Designing a nanobody against a DUF7668 domain-containing protein

Our target is a DUF7668 domain-containing protein from Lachnospiraceae: MLEELINLCKKVVRCLVEDNFSCLEQDNALSRVSEEDIKRVLKDYGGLISILPDEAFATNAFEVYRYNDNSGYSIDLDLWINNTRSDLTLKLDVKTDDCNKILSYRILDILVM

Our starting nanobody, numbered sequentially like the target, is: QVQLQESGGGLVQAGGSLRLSCAASGNNVRPLTMGWYRQAPGKEREFVASISRGGDTEYADSVKGRFTISRDNAKNTVYLQMNSLKPEDTAVYYCAVKTSHGSLYSESEYYWGQGTQVTVSS

Here is the predicted structure of the unmutated complex.
């Protein structure tokens, strides 16, 4: 399960780095926050969002919380700006089935933590 | 509720240097863009310099090469190093801070300091 969540995070960040919001729209990931909201936060923060290095998934940079009803996971992941770990955090909402397979996901927020 | 505390102003001879500081404090303060504006008597407030949380800088043409903006995110503090000062730099310098309320759904708000006087004598 953890490897699948890591790969999901890498996909989401790659979409942001490539300015490829169609990737996220296709996944229905923008139902809570819009492309415009995300672009505004990234512009206001400044710098350039970067591809995640392997160390991006270190203990305190990547936190996974299982929902109490076992319906999925909440993810907090620190983004990388100018190839450096930042205090700008991506929050994801992930839904899973009874076999713990990813059904869907959405971006909950991007904020300074 | 955000408080801005400017310091470092004063009287200096032309060609001299000063360093301004502005510390932002308050509950849940997360500064995004921090910067400086100035206002000379009888003139409109004008942009001097800004720095984003991610490190992007911008300068007014009149200060490029003489002023350097920097920040310390751990202290929520922005600095303006002013070198090669001229009498026309004489003004009240105001700290300006854009901060978020911690969510994409919240609009960012701008806050202004009380100002610190910079006087450059010939």
């Amino acid at each position: 399960m953890l490897e699948e969540l890591i790969n999901l995070c890498k996909k989401v960040v790659r979409c942001l780095v490539e300015d490829n919001f169609s990737c996220l729209e296709q996944d229905n990931a923008l139902s809570r926050v819009s492309e415009e909201d995300i672009k505004r936060v990234l512009k206001d923060y400044g710098g350039l969002i970067s591809i995640l290095p392997d160390e991006a998934f270190a203990t305190n940079a990547f936190e996974v919380y299982r929902y109490n009803d076992n319906s999925g996971y909440s993810i907090d992941l620190d983004l990388w700006i100018n190839n450096t770990r930042s205090d700008l955090t991506l929050k994801l909402d992930v839904k899973t089935d009874d076999c713990n397979k990813i059904l869907s996901y959405r971006i909950l927020d991007i904020l300074v933590m | 509720q955000v408080q801005l505390q400017e310091s470092g102003g004063g009287l200096v001879q032309a060609g001299g240097s000063l360093r301004l500081s502005c510390a932002a404090s308050g509950n849940n303060v997360r500064p995004l863009t921090m910067g400086w504006y100035r206002q000379a008597p009888g003139k409109e407030r004008e942009f001097v310099a800004s720095i984003s949380r991610g490190g992007d800088t911008e300068y007014a043409d009149s200060v490029k090469g003489r002023f350097t903006i920097s920040r310390d995110n751990a202290k929520n503090t922005v600095y303006l190093q002013m070198n090669s000062l001229k009498p026309e730099d004489t003004a009240v310098y105001y700290c300006a801070v854009k901060t978020s309320h911690g969510s994409l759904y919240s609009e960012s708000e701008y806050y202004w300091g009380q100002g610190t006087q910079v006087t450059v004598s010939s």

All the structures and outcomes here come from computation, not from experiment.

1. We begin with three changes to the binder: R53Y, G102D and Y105R. In CDR2, Arg53 forms a salt bridge with target Asp87 and rests against target Tyr45 and Val112. In CDR3, Gly102 grazes target Asp109 and Leu111, while Tyr105 contacts target Arg32 and Val33. Following these changes, the complex is predicted to be less stable. No reliable binding mode emerges. Losing a salt bridge and bringing like charges together could both contribute.

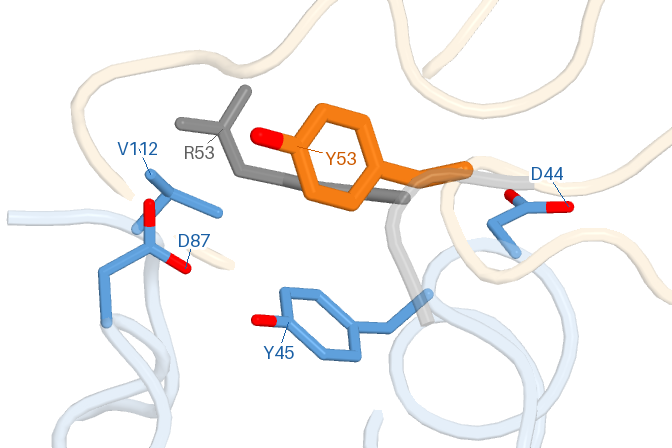
R53Y near target Tyr45, Asp87 and Val112, with the old side chain gray, the new one orange and target residues blue. Dashes in these pictures mark polar contacts in a single prediction; only those that persist from model to model count as bonds in the text.

2. The starting design remains the parent, the best so far, and the next change is L32R. Binder Leu32, in CDR1, lightly touches target Asp44 and Val112. L32R is expected to lower affinity. The candidate cannot be placed with confidence, so perhaps a long, charged side chain fits poorly here, even with an acid nearby.

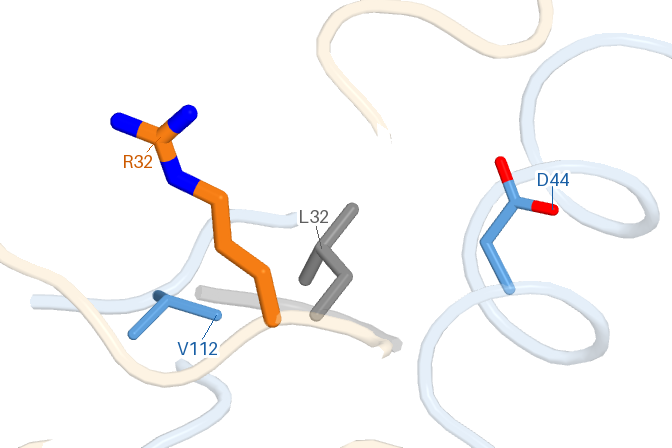
L32R laid onto the parent's pose, beside target Asp44 and Val112.

3. Now take S108R. Binder Ser108, in CDR3, only brushes target Asp44. Predicted affinity following this change turns out lower. You might picture a new salt bridge, but there is no dependable structure to show one, and the contacts leave the loss unexplained.

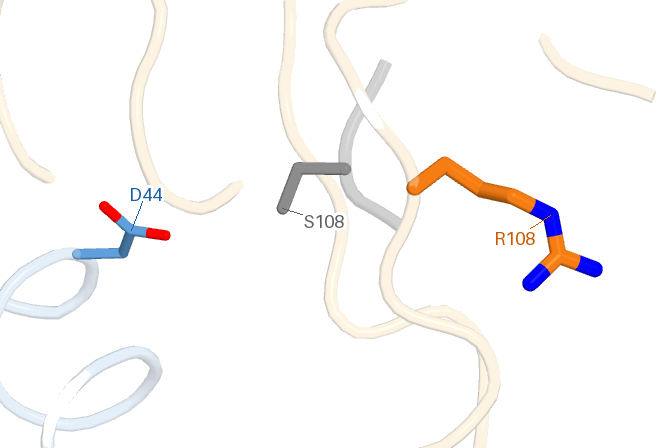
S108R beside target Asp44.

4. This candidate combines L32I, R53K and G54S. Binder Leu32 sits by target Asp44, Arg53 pairs with target Asp87, and both Arg53 and Gly54 hydrogen-bond, backbone to backbone, with target Tyr45. Modelled affinity stands below the parent's. How the candidate binds is uncertain. The changes look conservative, which suggests that exact shape matters at one or more of these positions.

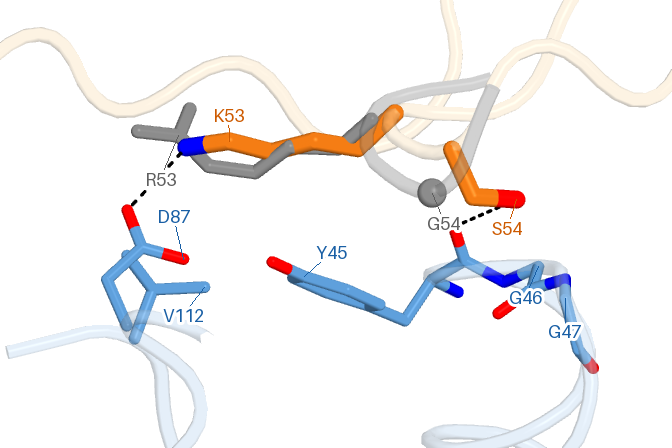
R53K and G54S near target Tyr45, Gly46 and Asp87.

5. Next come R30M, R53F and G54S. Binder Arg30, in CDR1, leans on target Val112, while Arg53 and Gly54 hold the backbone of target Tyr45. The computed interface is likely worse than the parent's, and no convincing arrangement appears. Phenylalanine cannot keep the salt bridge to target Asp87, though we cannot separate that from the other changes.

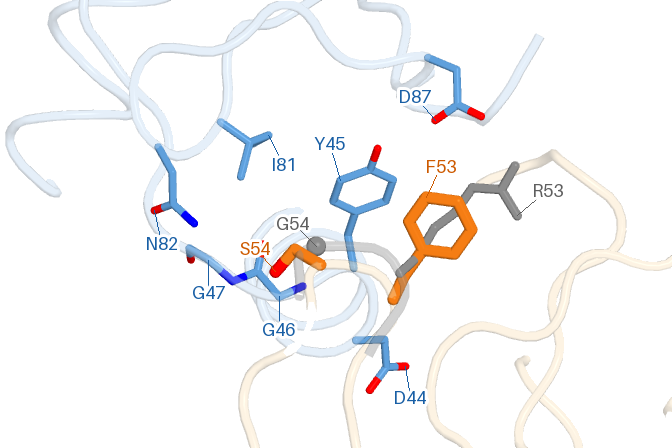
R53F and G54S near target Tyr45, Ile81 and Asp87.

6. Consider S52F. Binder Ser52, in CDR2, skims the target from Asp44 to Gly47, where a helix runs into a loop. Following S52F, the modelled complex is more stable. Phe52 lies against target Tyr45 and Gly46, probably because glycine leaves exposed backbone for a flat ring to cover. Binder Thr33 also gains a hydrogen bond to the backbone of target Asp44, although binder Asp56 slips off Gly46. This becomes the parent.

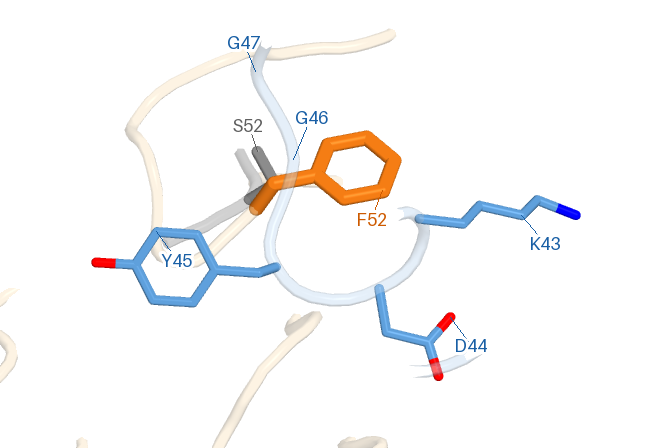
S52F beside the target stretch from Lys43 to Gly47.

7. To that we add T33N, D56H, G102L and Y105W. Binder Thr33 and Asp56 hydrogen-bond to the target backbone at Asp44 and Gly47, respectively. Gly102 lies near target Asp109, and Tyr105 engages target Arg32, Val33 and Leu108. Together, the changes are expected to lower affinity sharply. With no trustworthy structure, we can only suspect broken hydrogen bonds or crowding in CDR3.

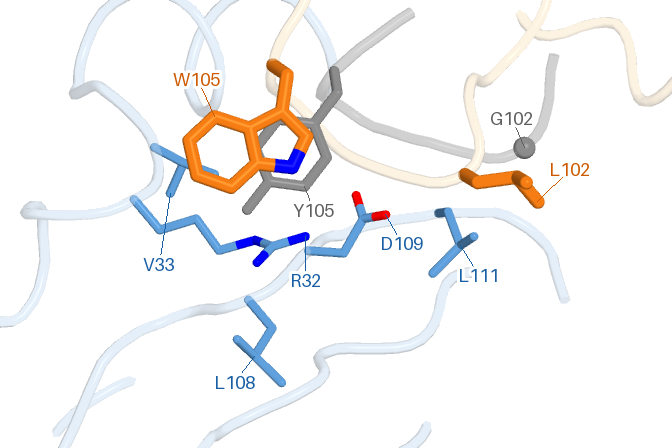
Y105W and G102L near target Arg32, Val33, Asp109 and Leu111.

8. What about Y105D? Binder Tyr105 lies against target Arg32 and Val33, hydrogen-bonding to that arginine and to the backbone of target Leu108. Predicted affinity turns out higher. Asp105 gives up those contacts, and its backbone bonds to target Arg40. Binder Leu104 loses some packing, but Ser103 gains contact with target Asp37 and backbone hydrogen bonds with target Asp109 and Ile110. Removing the ring may let CDR3 settle against that strand, and an acid may suit the nearby arginines. We carry Y105D forward.

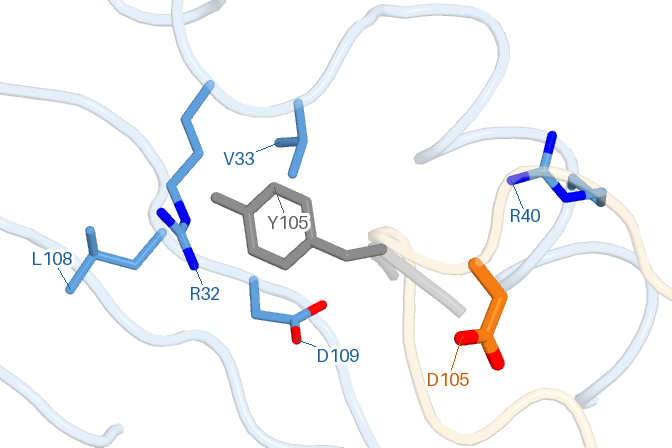
Y105D among target Arg32, Val33, Arg40 and Leu108.

9. Now L32I returns on its own. In this parent, binder Leu32 rests on target Asp44. Computed affinity after the change stands far below the parent's. Ile32 still touches Asp44 and even reaches target Tyr45, so the contacts do not explain the drop. Branching next to the backbone might strain CDR1.

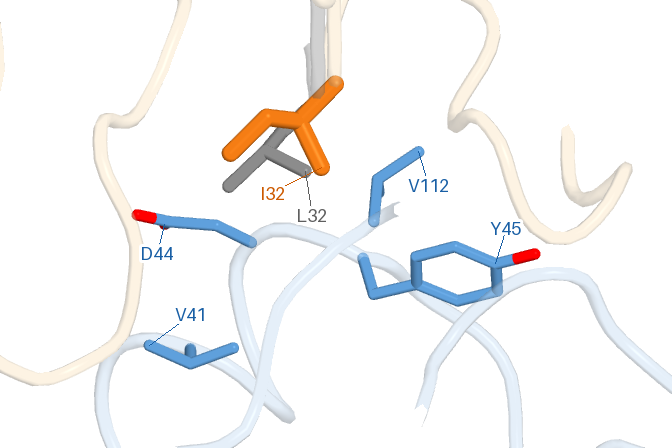
L32I near target Val41, Asp44, Tyr45 and Val112.

10. Here we have G54R, S103W, S106Y and E107M. Binder Gly54 bonds to target Tyr45, and Ser106 and Glu107 graze target Arg40. Ser103 nestles among target Val33, Asp37, Ile38 and Val41, hydrogen-bonding with Asp109 and Ile110. The predicted interface is likely worse than the parent's. Arg54 adds contacts with target Ile81 and Thr84, Tyr106 meets target Arg40 and Val41, and Met107 stays peripheral. Trp103, however, lies against target Arg32, Val33 and Asp109, without the bonds to Ile110. It may be too big for serine's pocket, outweighing the gains.

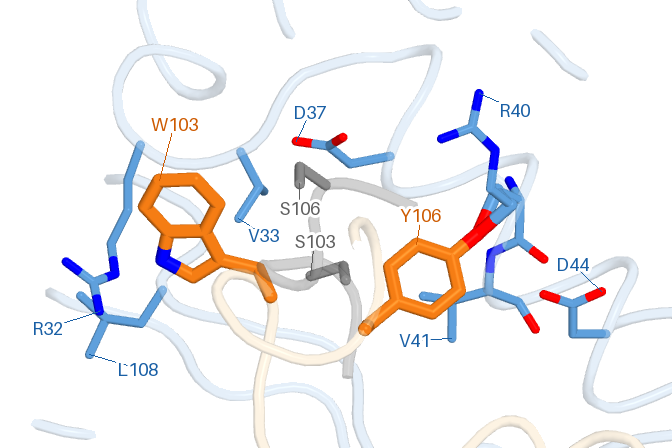
S103W and S106Y near target Arg32, Val33, Arg40 and Val41.

11. The next candidate carries F52P, G102S and S108R. Binder Phe52 covers target Asp44, Tyr45 and Gly46, Gly102 skims target Val41 and the Asp109 strand, and Ser108 hydrogen-bonds to target Asp44. Following these changes, the complex is predicted to be less stable. Arg108 makes a salt bridge with Asp44, and Ser102 stays in faint contact. But Pro52 scarcely reaches Tyr45, and binder Asp56 loses its bond to target Gly47. Losing the ring plausibly costs more than the bridge returns.

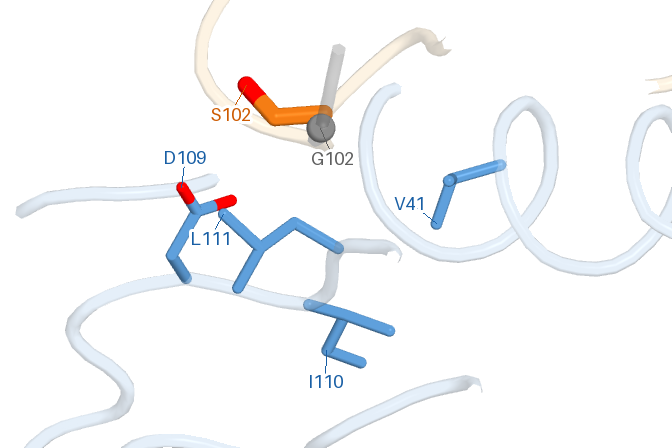
G102S near target Val41, Asp109, Ile110 and Leu111.

12. Now try R30V, L32N, G102M and S103H. Binder Arg30 and Leu32 contact target Val112 and Asp44, respectively, Gly102 borders the target strand, and Ser103 occupies the pocket by target Ile110. This set is expected to lower affinity greatly. The binding geometry is unresolved. Histidine may overfill the pocket, but any of these changes could contribute.

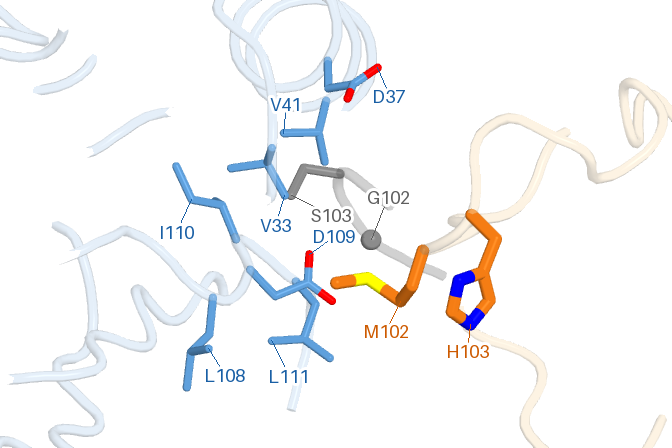
S103H and G102M laid onto the parent's pose, near target Val33, Val41 and Ile110.

13. Then comes F52T alone, replacing the binder ring that lies across target Asp44, Tyr45 and Gly46. Predicted affinity turns out much lower, and the candidate has no well-defined position on the target. Threonine, like serine and proline, probably lacks the breadth to cover this patch.

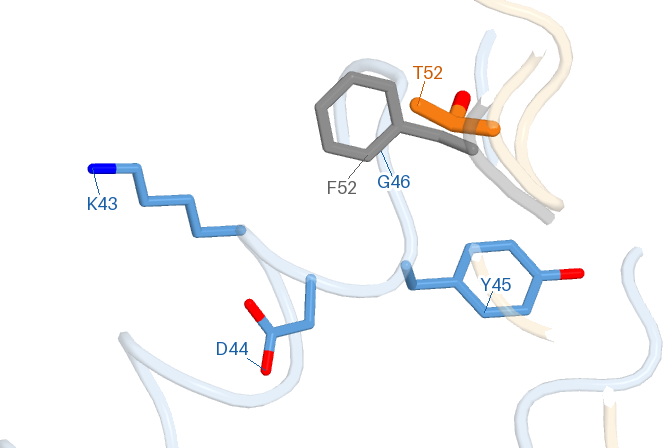
F52T beside target Lys43, Asp44, Tyr45 and Gly46.

14. We move to R30Y, L32K and G54R. Binder Arg30 touches target Val112 and bonds to its backbone, Leu32 meets target Asp44, and Gly54 bonds to target Tyr45. Modelled affinity stands far below the parent's. No reliable contacts can be read, but the earlier single changes at binder position 32 make the loss of leucine a reasonable suspect.

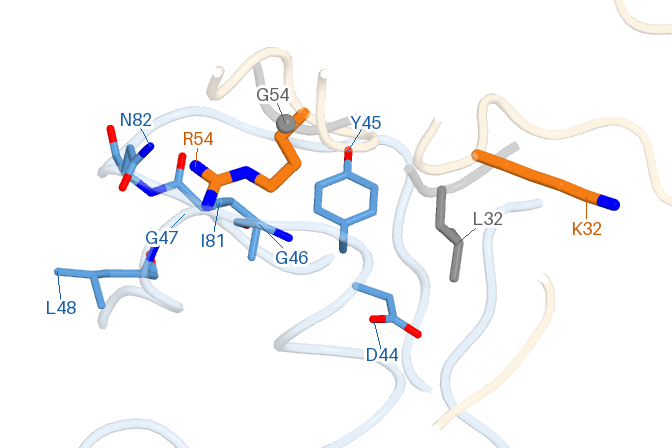
G54R and L32K laid onto the parent's pose, near target Asp44, Tyr45 and Ile81.

15. Consider G54A, K98N and S100G. Binder Gly54 has its backbone bond to target Tyr45. In CDR3, Lys98 forms a salt bridge with target Asp44, and Ser100 makes no lasting contact. The computed interface is likely better than the parent's. Ala54 keeps the backbone bond and adds packing against target Tyr45 and Gly46, and binder Leu32 also reaches Tyr45. Asn98 hydrogen-bonds to Asp44, while Gly100 remains unengaged. The added methyl may fill a small gap, though its effect is not isolated. All three changes go forward.

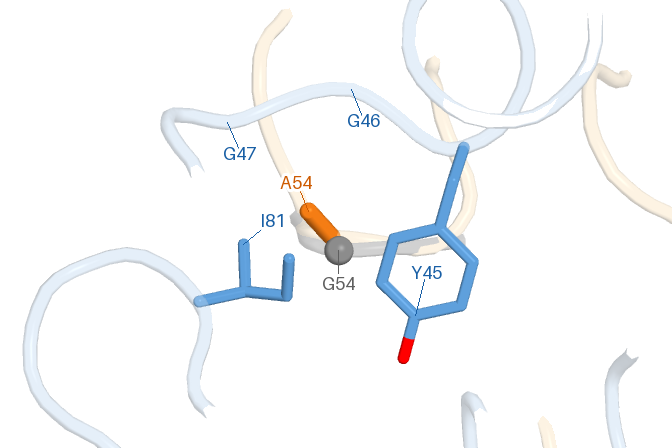
G54A beside target Tyr45, Gly46, Gly47 and Ile81.

16. What about L104R? Binder Leu104, in CDR3, lies against target Arg32, Val33 and Asp109, and its backbone bonds to that aspartate. Following L104R, the modelled complex is far less stable. No credible binding mode is found. Repulsion from target Arg32 may outweigh any attraction to Asp109.

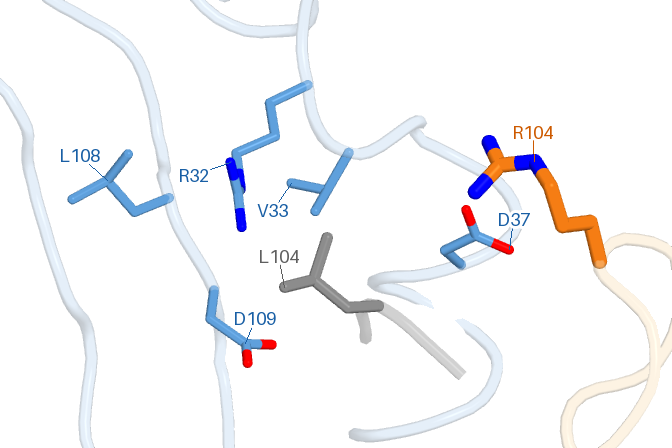
L104R laid onto the parent's pose, near target Arg32, Val33 and Asp109.

17. Now take R30K, T33I, S103V and L104A. Binder Arg30 contacts target Val112 and Met113, and Thr33 bonds to the backbone of target Asp44. Ser103 sits in its pocket, with Leu104 against target Arg32, Val33 and Asp109. These changes are expected to raise affinity. Val103 loses the hydroxyl's hydrogen bonds, keeps those of the backbone, and packs against target Val33, Asp37, Ile38, Val41 and Ile110. Ala104 still holds target Asp109, Lys30 stays on target Val112, Ile33 rests on target Asp44, and Ser108 gains a bond to target Arg40. Valine probably suits this largely nonpolar pocket, but the credit belongs to the set, which we keep.

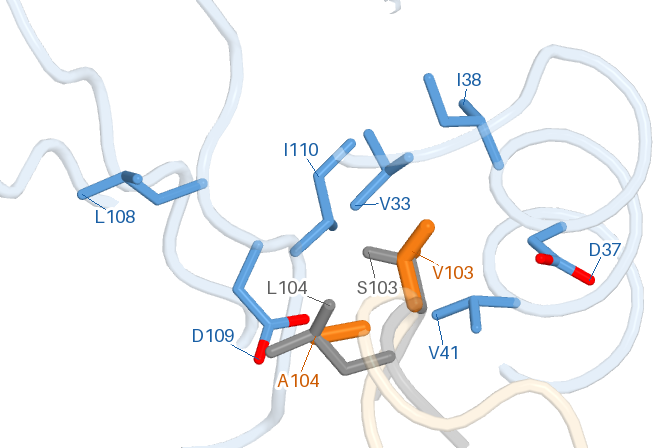
S103V and L104A among target Val33, Ile38, Val41, Asp109 and Ile110.

That candidate is the best overall, with a confidently modelled interface and far better predicted binding than the start. It carries R30K, T33I, S52F, G54A, K98N, S100G, S103V, L104A and Y105D.

Its sequence is: QVQLQESGGGLVQAGGSLRLSCAASGNNVKPLIMGWYRQAPGKEREFVASIFRAGDTEYADSVKGRFTISRDNAKNTVYLQMNSLKPEDTAVYYCAVNTGHGVADSESEYYWGQGTQVTVSS

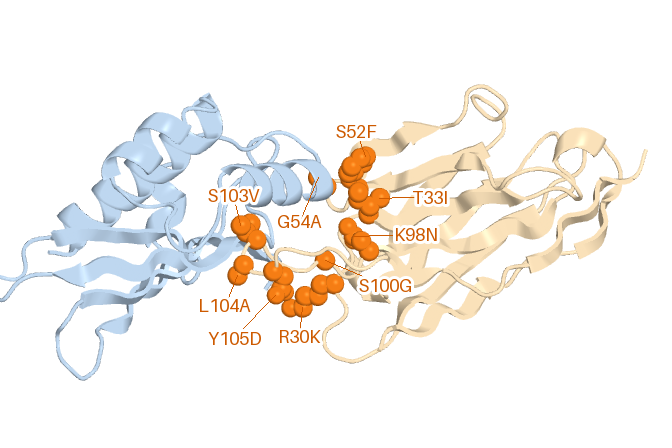
The whole final complex, with the target pale blue, the binder pale orange and side chains that differ from the start as orange spheres.

So what does this target want? Around target Asp44 to Gly47, the predictions favor a binder with an aromatic ring at 52, a small residue such as alanine at 54, and leucine at 32, supported by Ile33 and Asp56. They favor keeping binder Arg53, which holds the backbone of target Tyr45 and pairs with target Asp87, although it is never changed alone.

Along target Asp109 and Ile110, they favor backbone hydrogen bonds from a compact CDR3, with valine in the pocket at 103 and alanine at 104. Aspartate is preferred to tyrosine at 105, perhaps for its effect on the loop. At the edges, binder Lys30 meets target Val112, and binder Ser108 meets target Arg40.

The predictions argue against arginine at binder positions 32, 104 and 108, isoleucine at 32 and threonine at 52. More tentatively, since those changes come only in groups, they also argue against large rings at 103 and against replacing Gly102.